The target is an antiterminator Q family protein from Cardiobacterium: MSDYLDIENLLLRYGRWVRSGDGRVGYPRCAAFAAAIPAVIPDDAVADMADSEGERVGRAMQALKSVNGEAHKALVVRFVYGVTDDTTAGRQFGMGSRGKVWRLRQQGYHWLSGYFCAAEIS

The starting binder is a 122-residue nanobody: EVQLQASGGGLVQAGGSLRLSCAASGSTSDFMLTAWYRQSPGKERELVAKSLGRIPEYADSVKGRFTISNDAAKNTVDLQMNSLKPEDTAVYYCNADYLEYVGGRLVRQDVWGQGTQVTVSS

The predicted pose of the binder on its target:
């Protein structure tokens, strides 16, 4: 339970960090019909992330992409694009049902928890 | 990098059909949004259809007449346009919107193909 809460908060902060670097990152506004744009995660509810921490989380995300691209996609959609409705995420980004999106996200959380645990030990 | 080439435009009588094709080359991304836009002289470019994953969406003005589809064998995104009307006359553009990592930070890339002219005569 707490491991996933820590990873979720870390990824919320990472998403804020990514969006703060270039205001163009996020759900593609120019390619969306306005009524279909999912709710955006409010940045004012999320703590800042230093550049060194953002780069470290980014390296972990890139490593996840190389071994589990679908789980990586589920995390980016939720935390970088800010799509919190799993039905919408599955539909819009071709990840299948809401249940599959949820399972992919859990795979991402589990993998990242192991990645950061291994980095701390070494 | 992704490169796009749109083709299939031409002159057609009202009520006729055309099939536009957008060929992608180079490395593709899991988050590649492909979209078709059109622009008539003196008007702003408007989104016509988008395909994120396997779920397409359409502007109201083309619903039921236009169909976006993927051809994985040719690595193309096609727009089948039926029951064409003179108001469909425009230059049609395909667009890819995707994310890539730069130093651990996801950055949005926005790539456009050259336009293809569609002219629908009365």
């Amino acid at each position: 339970m707490s491991d996933y809460l820590d990873i979720e908060n870390l990824l919320l902060r990472y998403g804020r960090w990514v969006r703060s670097g270039d205001g163009r990152v996020g759900y593609p506004r120019c390619a969306a019909f306005a009524a279909a744009i999912p709710a955006v995660i409010p940045d004012d509810a999320v703590a800042d992330m230093a550049d060194s921490e953002g780069e470290r989380v980014g390296r972990a995300m890139q490593a996840l992409k190389s071994v589990n691209g679908e789980a990586h996609k589920a995390l980016v959609v939720r935390f970088v694009y800010g799509v919190t409705d799993d039905t919408t995420a599955g539909r819009q980004f071709g990840m299948g049902s809401r249940g599959k999106v949820w399972r992919l996200r859990q795979q991402g959380y589990h993998w990242l928890s192991g990645y950061f645990c291994a980095a701390e030990i070494s | 990098e992704v490169q796009l080439q749109a083709s299939g435009g031409g002159l057609v009588q009202a009520g006729g059909s055309l099939r536009l094709s957008c060929a992608a080359s180079g490395s593709t991304s899991d988050f590649m949004l492909t979209a078709w836009y059109r622009q008539s002289p003196g008007k702003e470019r408007e989104l016509v259809a988008k395909s994120l994953g396997r779920i397409p969406e359409y502007a109201d003005s083309v619903k039921g007449r236009f169909t976006i589809s993927n051809d994985a064998a040719k690595n193309t995104v096609d727009l089948q346009m039926n029951s064409l009307k003179p108001e469909d006359t425009a230059v049609y553009y395909c667009n890819a919107d995707y994310l890539e990592y730069v130093g651990g930070r996801l950055v949005r890339q926005d790539v456009w193909g050259q336009g293809t002219q569609v002219t629908v005569s009365s």

Numbering is sequential along each chain. The site comprises helical surfaces bearing target Y14, W17, V18, F33, H72, V76, Y81 and F93, and a loop around target R24 to C30. In the starting design, CDR3 makes most of the contacts, while CDR2 lies against target F33, Q92 and F93. All structures and outcomes here are computed predictions, and none is measured.

## Design 1

Scoring of L99->E + V107->T places its predicted binding above the starting design, and it becomes the incumbent. In CDR3, L99 only rests against target Y81, whereas E99 keeps that contact and hydrogen bonds to target Y27 and Y81. A carboxylate suits tyrosine hydroxyls, which may explain the gain, although neither change is tested alone. T107 loses the faint contacts of V107, and binder D30 gains a salt bridge to target K73.

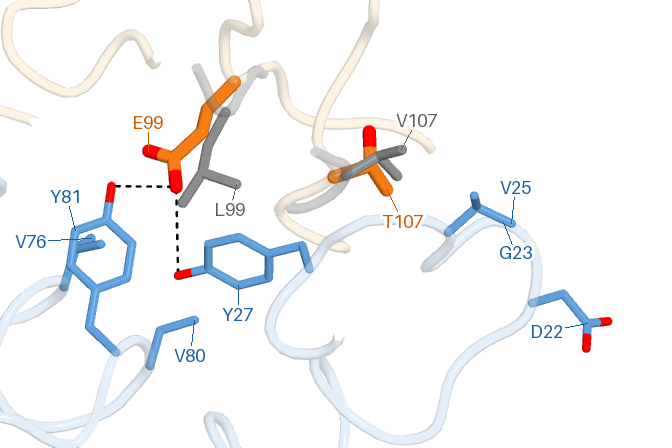
L99->E + V107->T near target V25, Y27 and Y81, with old side chains gray, new ones orange and target residues blue. Here and below, any dashes link polar atoms that lie close in one sampled model; a bond that most other predictions lack is treated as absent in the text.

## Design 2

D30->F + I55->M sharply reduces predicted binding. Phenylalanine cannot keep the CDR1 salt bridge to target K73, and methionine replaces a CDR2 residue lying against target Q92. The variant cannot be placed reliably, so its contacts are unknown.

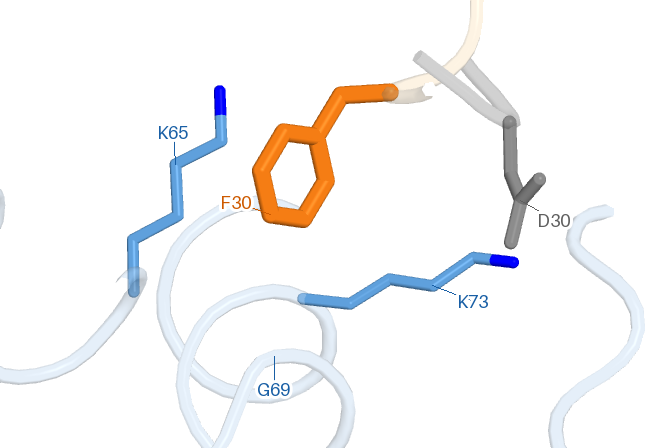
D30->F laid onto the incumbent's pose, near target K65 and K73.

## Design 3

D30->N + F31->M + R105->L: a much worse binder in the prediction. No dependable pose emerges. F31 in CDR1 has no stable contact to lose, but D30 pairs with target K73. In CDR3, R105 pairs with target D51, bonds to the W17 backbone and lies along W17, V18 and G21. Losing both salt bridges is a plausible cause.

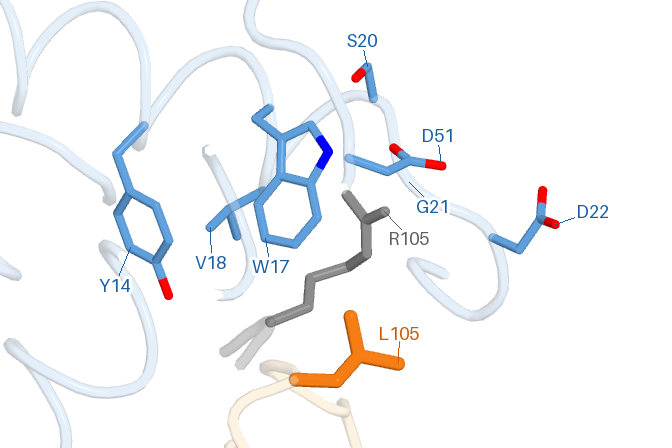
R105->L laid onto the incumbent's pose, near target W17, V18 and D51.

## Design 4

The M32->V + D97->L variant is expected to gain affinity and becomes the incumbent. In CDR1, M32 has no lasting contact, while V32 sits against target F33 and Y81. In CDR3, L97 replaces an unengaged aspartate and only brushes target C30. Binder L33 and L52 gain contacts with target A32 and A36, respectively, and the D30 salt bridge moves from target K73 to K65. Together, the changes probably fit this nonpolar patch better.

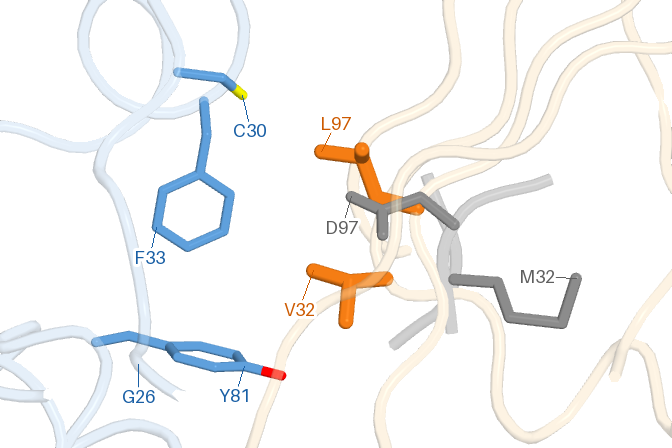
M32->V + D97->L near target C30, F33 and Y81.

## Design 5

By the model's reckoning, L52->G + E99->D + L106->I is a weaker binder than the incumbent. Glycine removes the CDR2 side chain that covers target F33, A36 and I37, and the pose shifts. The shorter D99 bonds to target Y81 but no longer to Y27. These losses apparently outweigh the new contacts of I106 with target Y14 and V80.

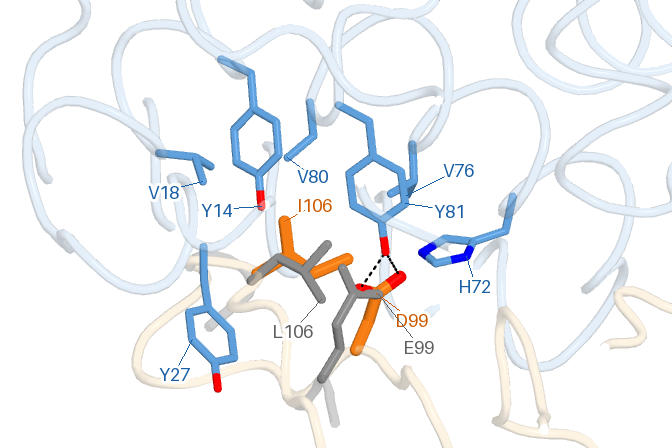
L106->I + E99->D near target Y14, Y27, V80 and Y81.

## Design 6

Scoring of L52->F + R54->S puts its predicted binding about level with the incumbent, which stays. In CDR2, F52 keeps target F33 and trades A36 and I37 for P28, C30 and F93. S54 preserves the backbone bond to target Q92. Binder L33, T107 and R108 lose contacts, possibly offsetting the ring's wider reach.

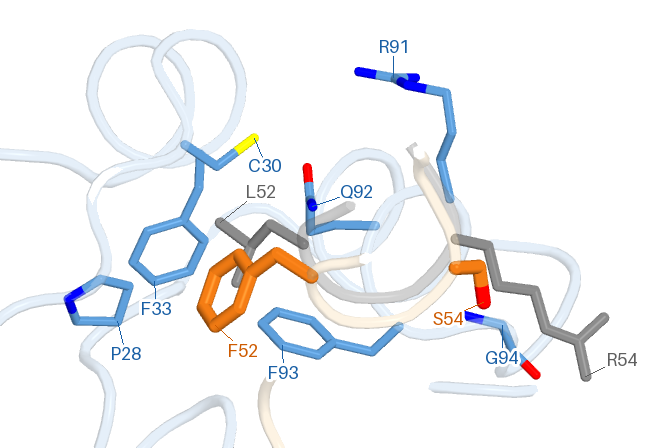
L52->F + R54->S near target F33, Q92 and F93.

## Design 7

The computed effect of E99->S + T107->I is a large drop in binding. Serine is uncharged and probably too short to span target Y27 and Y81 as E99 does, while isoleucine replaces a threonine resting on target V25. Without a reliable pose, the cause remains uncertain.

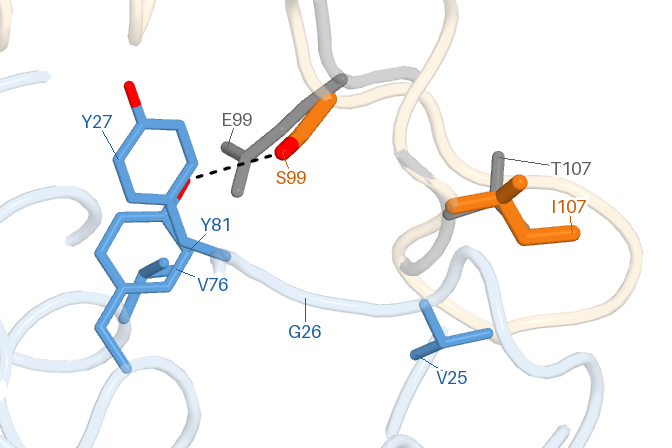
E99->S + T107->I near target V25, Y27 and Y81.

## Design 8

G103->L + G104->L + L106->N: a worse binder, as modelled. The pose shifts, and L103 takes over target V18 and V76 from L106, while L104 and N106 hold no stable contact. The G104 backbone bond to target Y14 disappears, as does the D30 salt bridge. This CDR3 stretch may need its flexibility, a nonpolar residue at 106, or both.

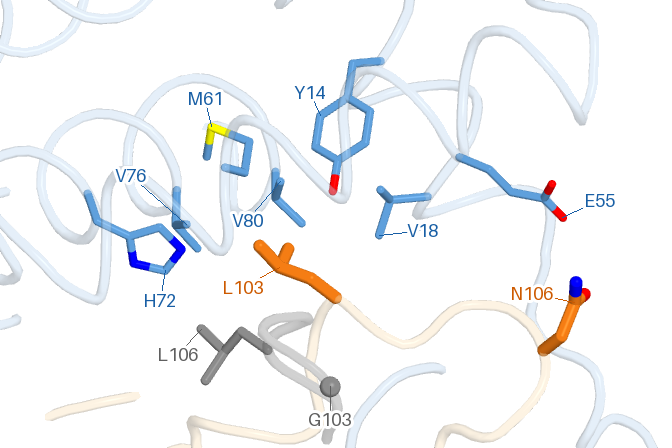
G103->L + L106->N near target V18, V76 and V80, with the old binder laid onto the new pose.

## Design 9

The G104->N + L106->F + Q109->R variant is predicted to lose affinity. F106 retains the leucine's contacts with target V18 and V76, and binder position 109 stays marginal. N104 meets target E55 and R59 but gives up the backbone bond to Y14, and neighbouring R105 loses its bond to target W17. A side chain at 104 may therefore unseat the loop.

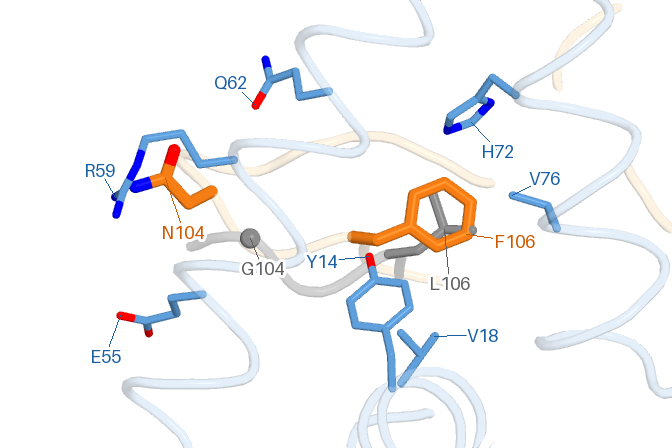
G104->N + L106->F near target Y14, V18, E55 and V76.

## Design 10

By the model's reckoning, L33->V + K50->M + G103->H binds about as well as the incumbent, which is retained. Shortening L33 in CDR1 gives up target A32, while M50 in CDR2 settles against it, perhaps in compensation. H103, like the glycine, only grazes target W17 and E55.

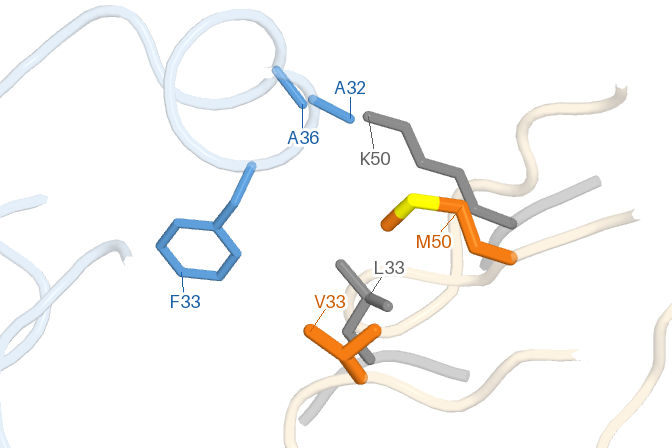
L33->V + K50->M near target A32, F33 and A36.

## Design 11

Scoring of L33->V + R105->G places its predicted binding below the incumbent. Binder position 33 moves from target A32 to F33. G105 loses the salt bridge to target D51, the bond to W17 and nearly all of the arginine's packing. Since valine at 33 is tolerated in Design 10, the missing arginine is the likelier cause.

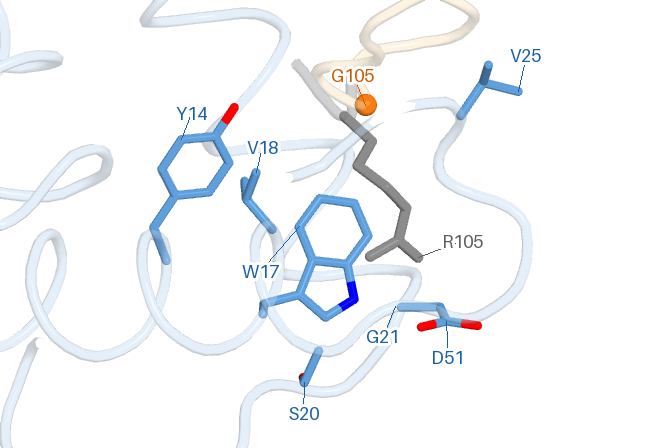
R105->G near target W17, V18, G21 and D51.

## Design 12

L52->I + I55->S + Q109->Y boosts predicted binding, and all three changes are carried forward. In CDR2, I52 fits against target F33 and F93, and S55 exchanges packing on target Q92 for a hydrogen bond to the R91 backbone. In CDR3, Y109 lies against target R24, which glutamine hardly reaches; aromatic rings generally pair well with arginine. Binder L106 also gains a backbone bond to target Y14, although CDR2 loses its backbone bonds to target Q92. No single change can be credited.

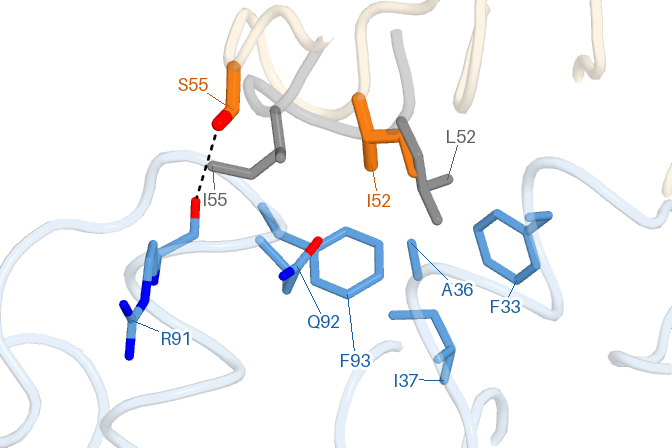
L52->I + I55->S near target F33, R91 and F93.

## Design 13

G103->P + R105->Y + R108->Q: a far worse predicted binder, with no trustworthy pose. Tyrosine cannot reproduce the R105 salt bridge to target D51, glutamine replaces an arginine lying on target F33, and proline restricts the CDR3 backbone. Any of these could contribute.

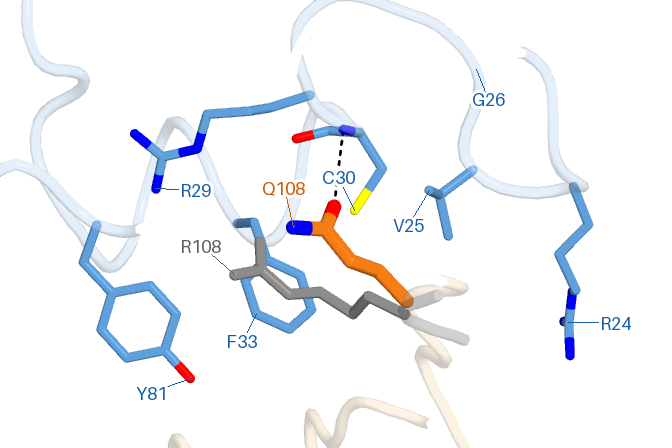
R108->Q near target R24, R29 and F33.

## Design 14

The G103->K + G104->T + Y109->R variant is expected to lose affinity. K103 remains peripheral. T104 meets target E55, G58 and R59, while the backbone bonds from binder positions 104 and 106 to target Y14 are lost, echoing Design 9. R109 leaves target R24, possibly through like-charge repulsion.

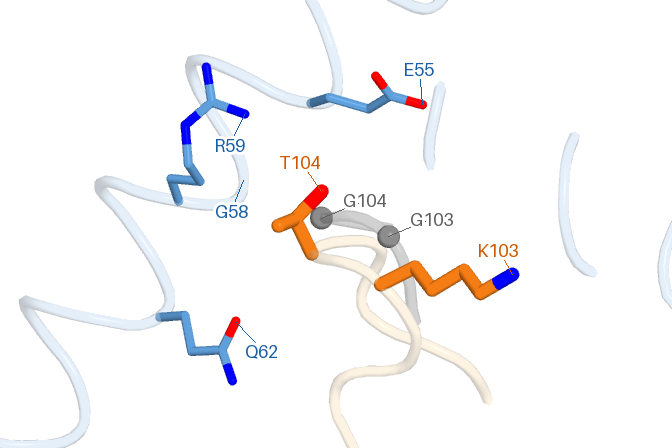
G104->T + G103->K near target E55, G58 and R59.

## Design 15

By the model's reckoning, L97->P + R108->A + Y109->F is a much weaker binder than the incumbent. There, L97 contacts target C30 and F33, and R108 also covers F33. In the shifted pose, P97 is disengaged, A108 meets target Y27, and F109 leaves target R24. Binder V32 also loses target F33 and Y81, suggesting that packing around F33 has broken down.

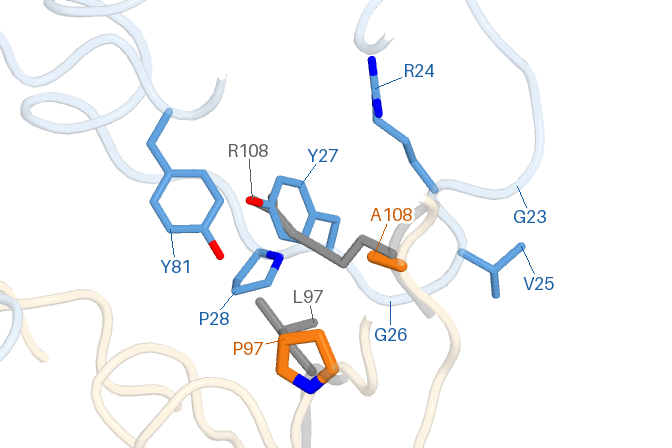
R108->A + L97->P near target R24, Y27 and Y81.

## Design 16

Scoring of S55->K + R105->G + R108->K puts its predicted binding below the incumbent. K55 rests on target Q92 instead of bonding to R91, and K108 moves from target F33 to Y27 and P28. G105 again forfeits the arginine's contacts, and binder L106 loses target Y14 and V18. The result is consistent with Design 11, though it does not isolate position 105.

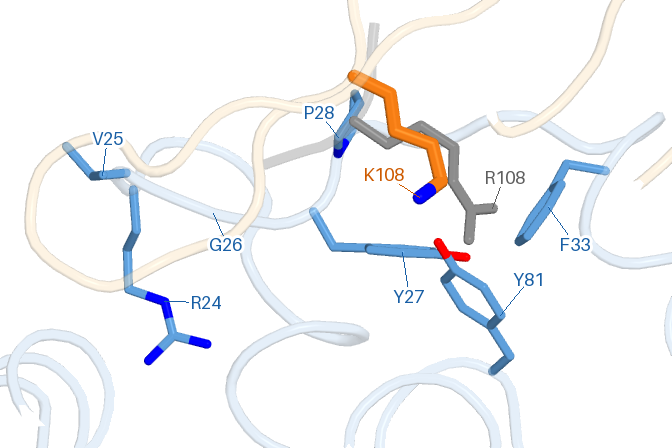
R108->K near target Y27, P28 and F33.

## Design 17

S55->K + E99->Q greatly reduces predicted binding. K55 again loses the bond to target R91, but Q99 keeps both the hydrogen bond and the packing with target Y81. Binder L33, K50 and L106 each lose an interaction. The charge at 99 may matter, but the contacts do not readily explain so large a drop.

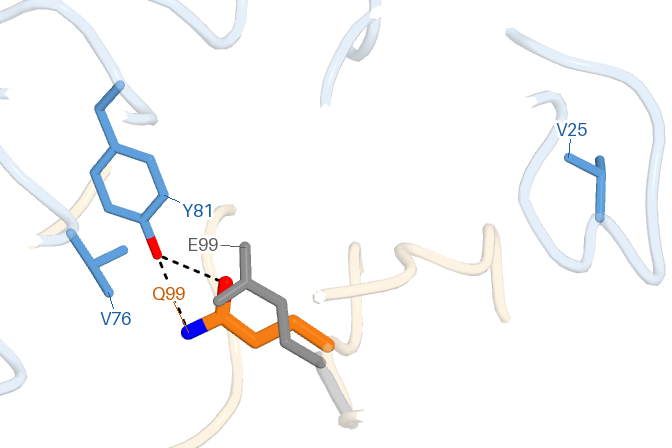
E99->Q near target V25, V76 and Y81.

## Final design

Design 12 is the best overall, with predicted binding far better than the start and a moderately confident modelled interface. It carries M32->V + L52->I + I55->S + D97->L + L99->E + V107->T + Q109->Y.

Its sequence is: EVQLQASGGGLVQAGGSLRLSCAASGSTSDFVLTAWYRQSPGKERELVAKSIGRSPEYADSVKGRFTISNDAAKNTVDLQMNSLKPEDTAVYYCNALYEEYVGGRLTRYDVWGQGTQVTVSS

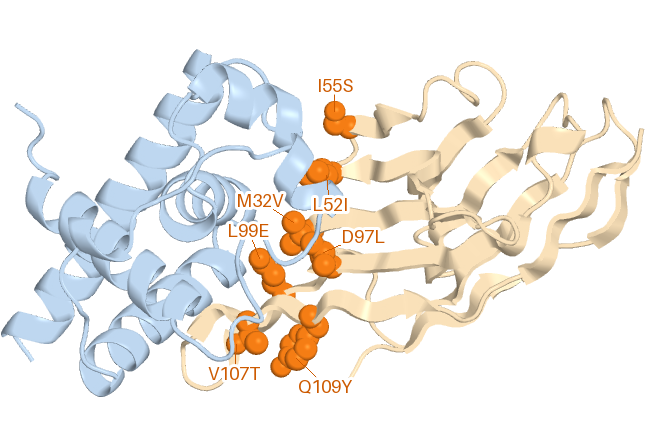
The final complex, with the target pale blue, the binder pale orange and side chains that differ from the start as orange spheres.

## What the target favors

Because the changes come in groups, preferences at single positions are inferences. The predictions favor nonpolar side chains around target F33, supplied by binder V32, L33, I52 and L97, with R108 alongside. They also favor glutamate at 99 facing target Y81, a small hydrogen-bond donor at 55 near target R91, and tyrosine at 109 against target R24.

Among the unchanged positions, they favor glycine at 104 by target Y14, arginine at 105 for target W17 and D51, a nonpolar residue at 106 on target V18 and V76, and an acid at 30 near target K65 or K73. Binder Y101 contacts target M61, Q62 and H72 but is never varied.

Binder positions 33, 50, 54 and 103 appear to tolerate some change. The predictions disfavor designs that replace D30, E99 or R105, add a side chain at 104, or strip away the packing around target F33.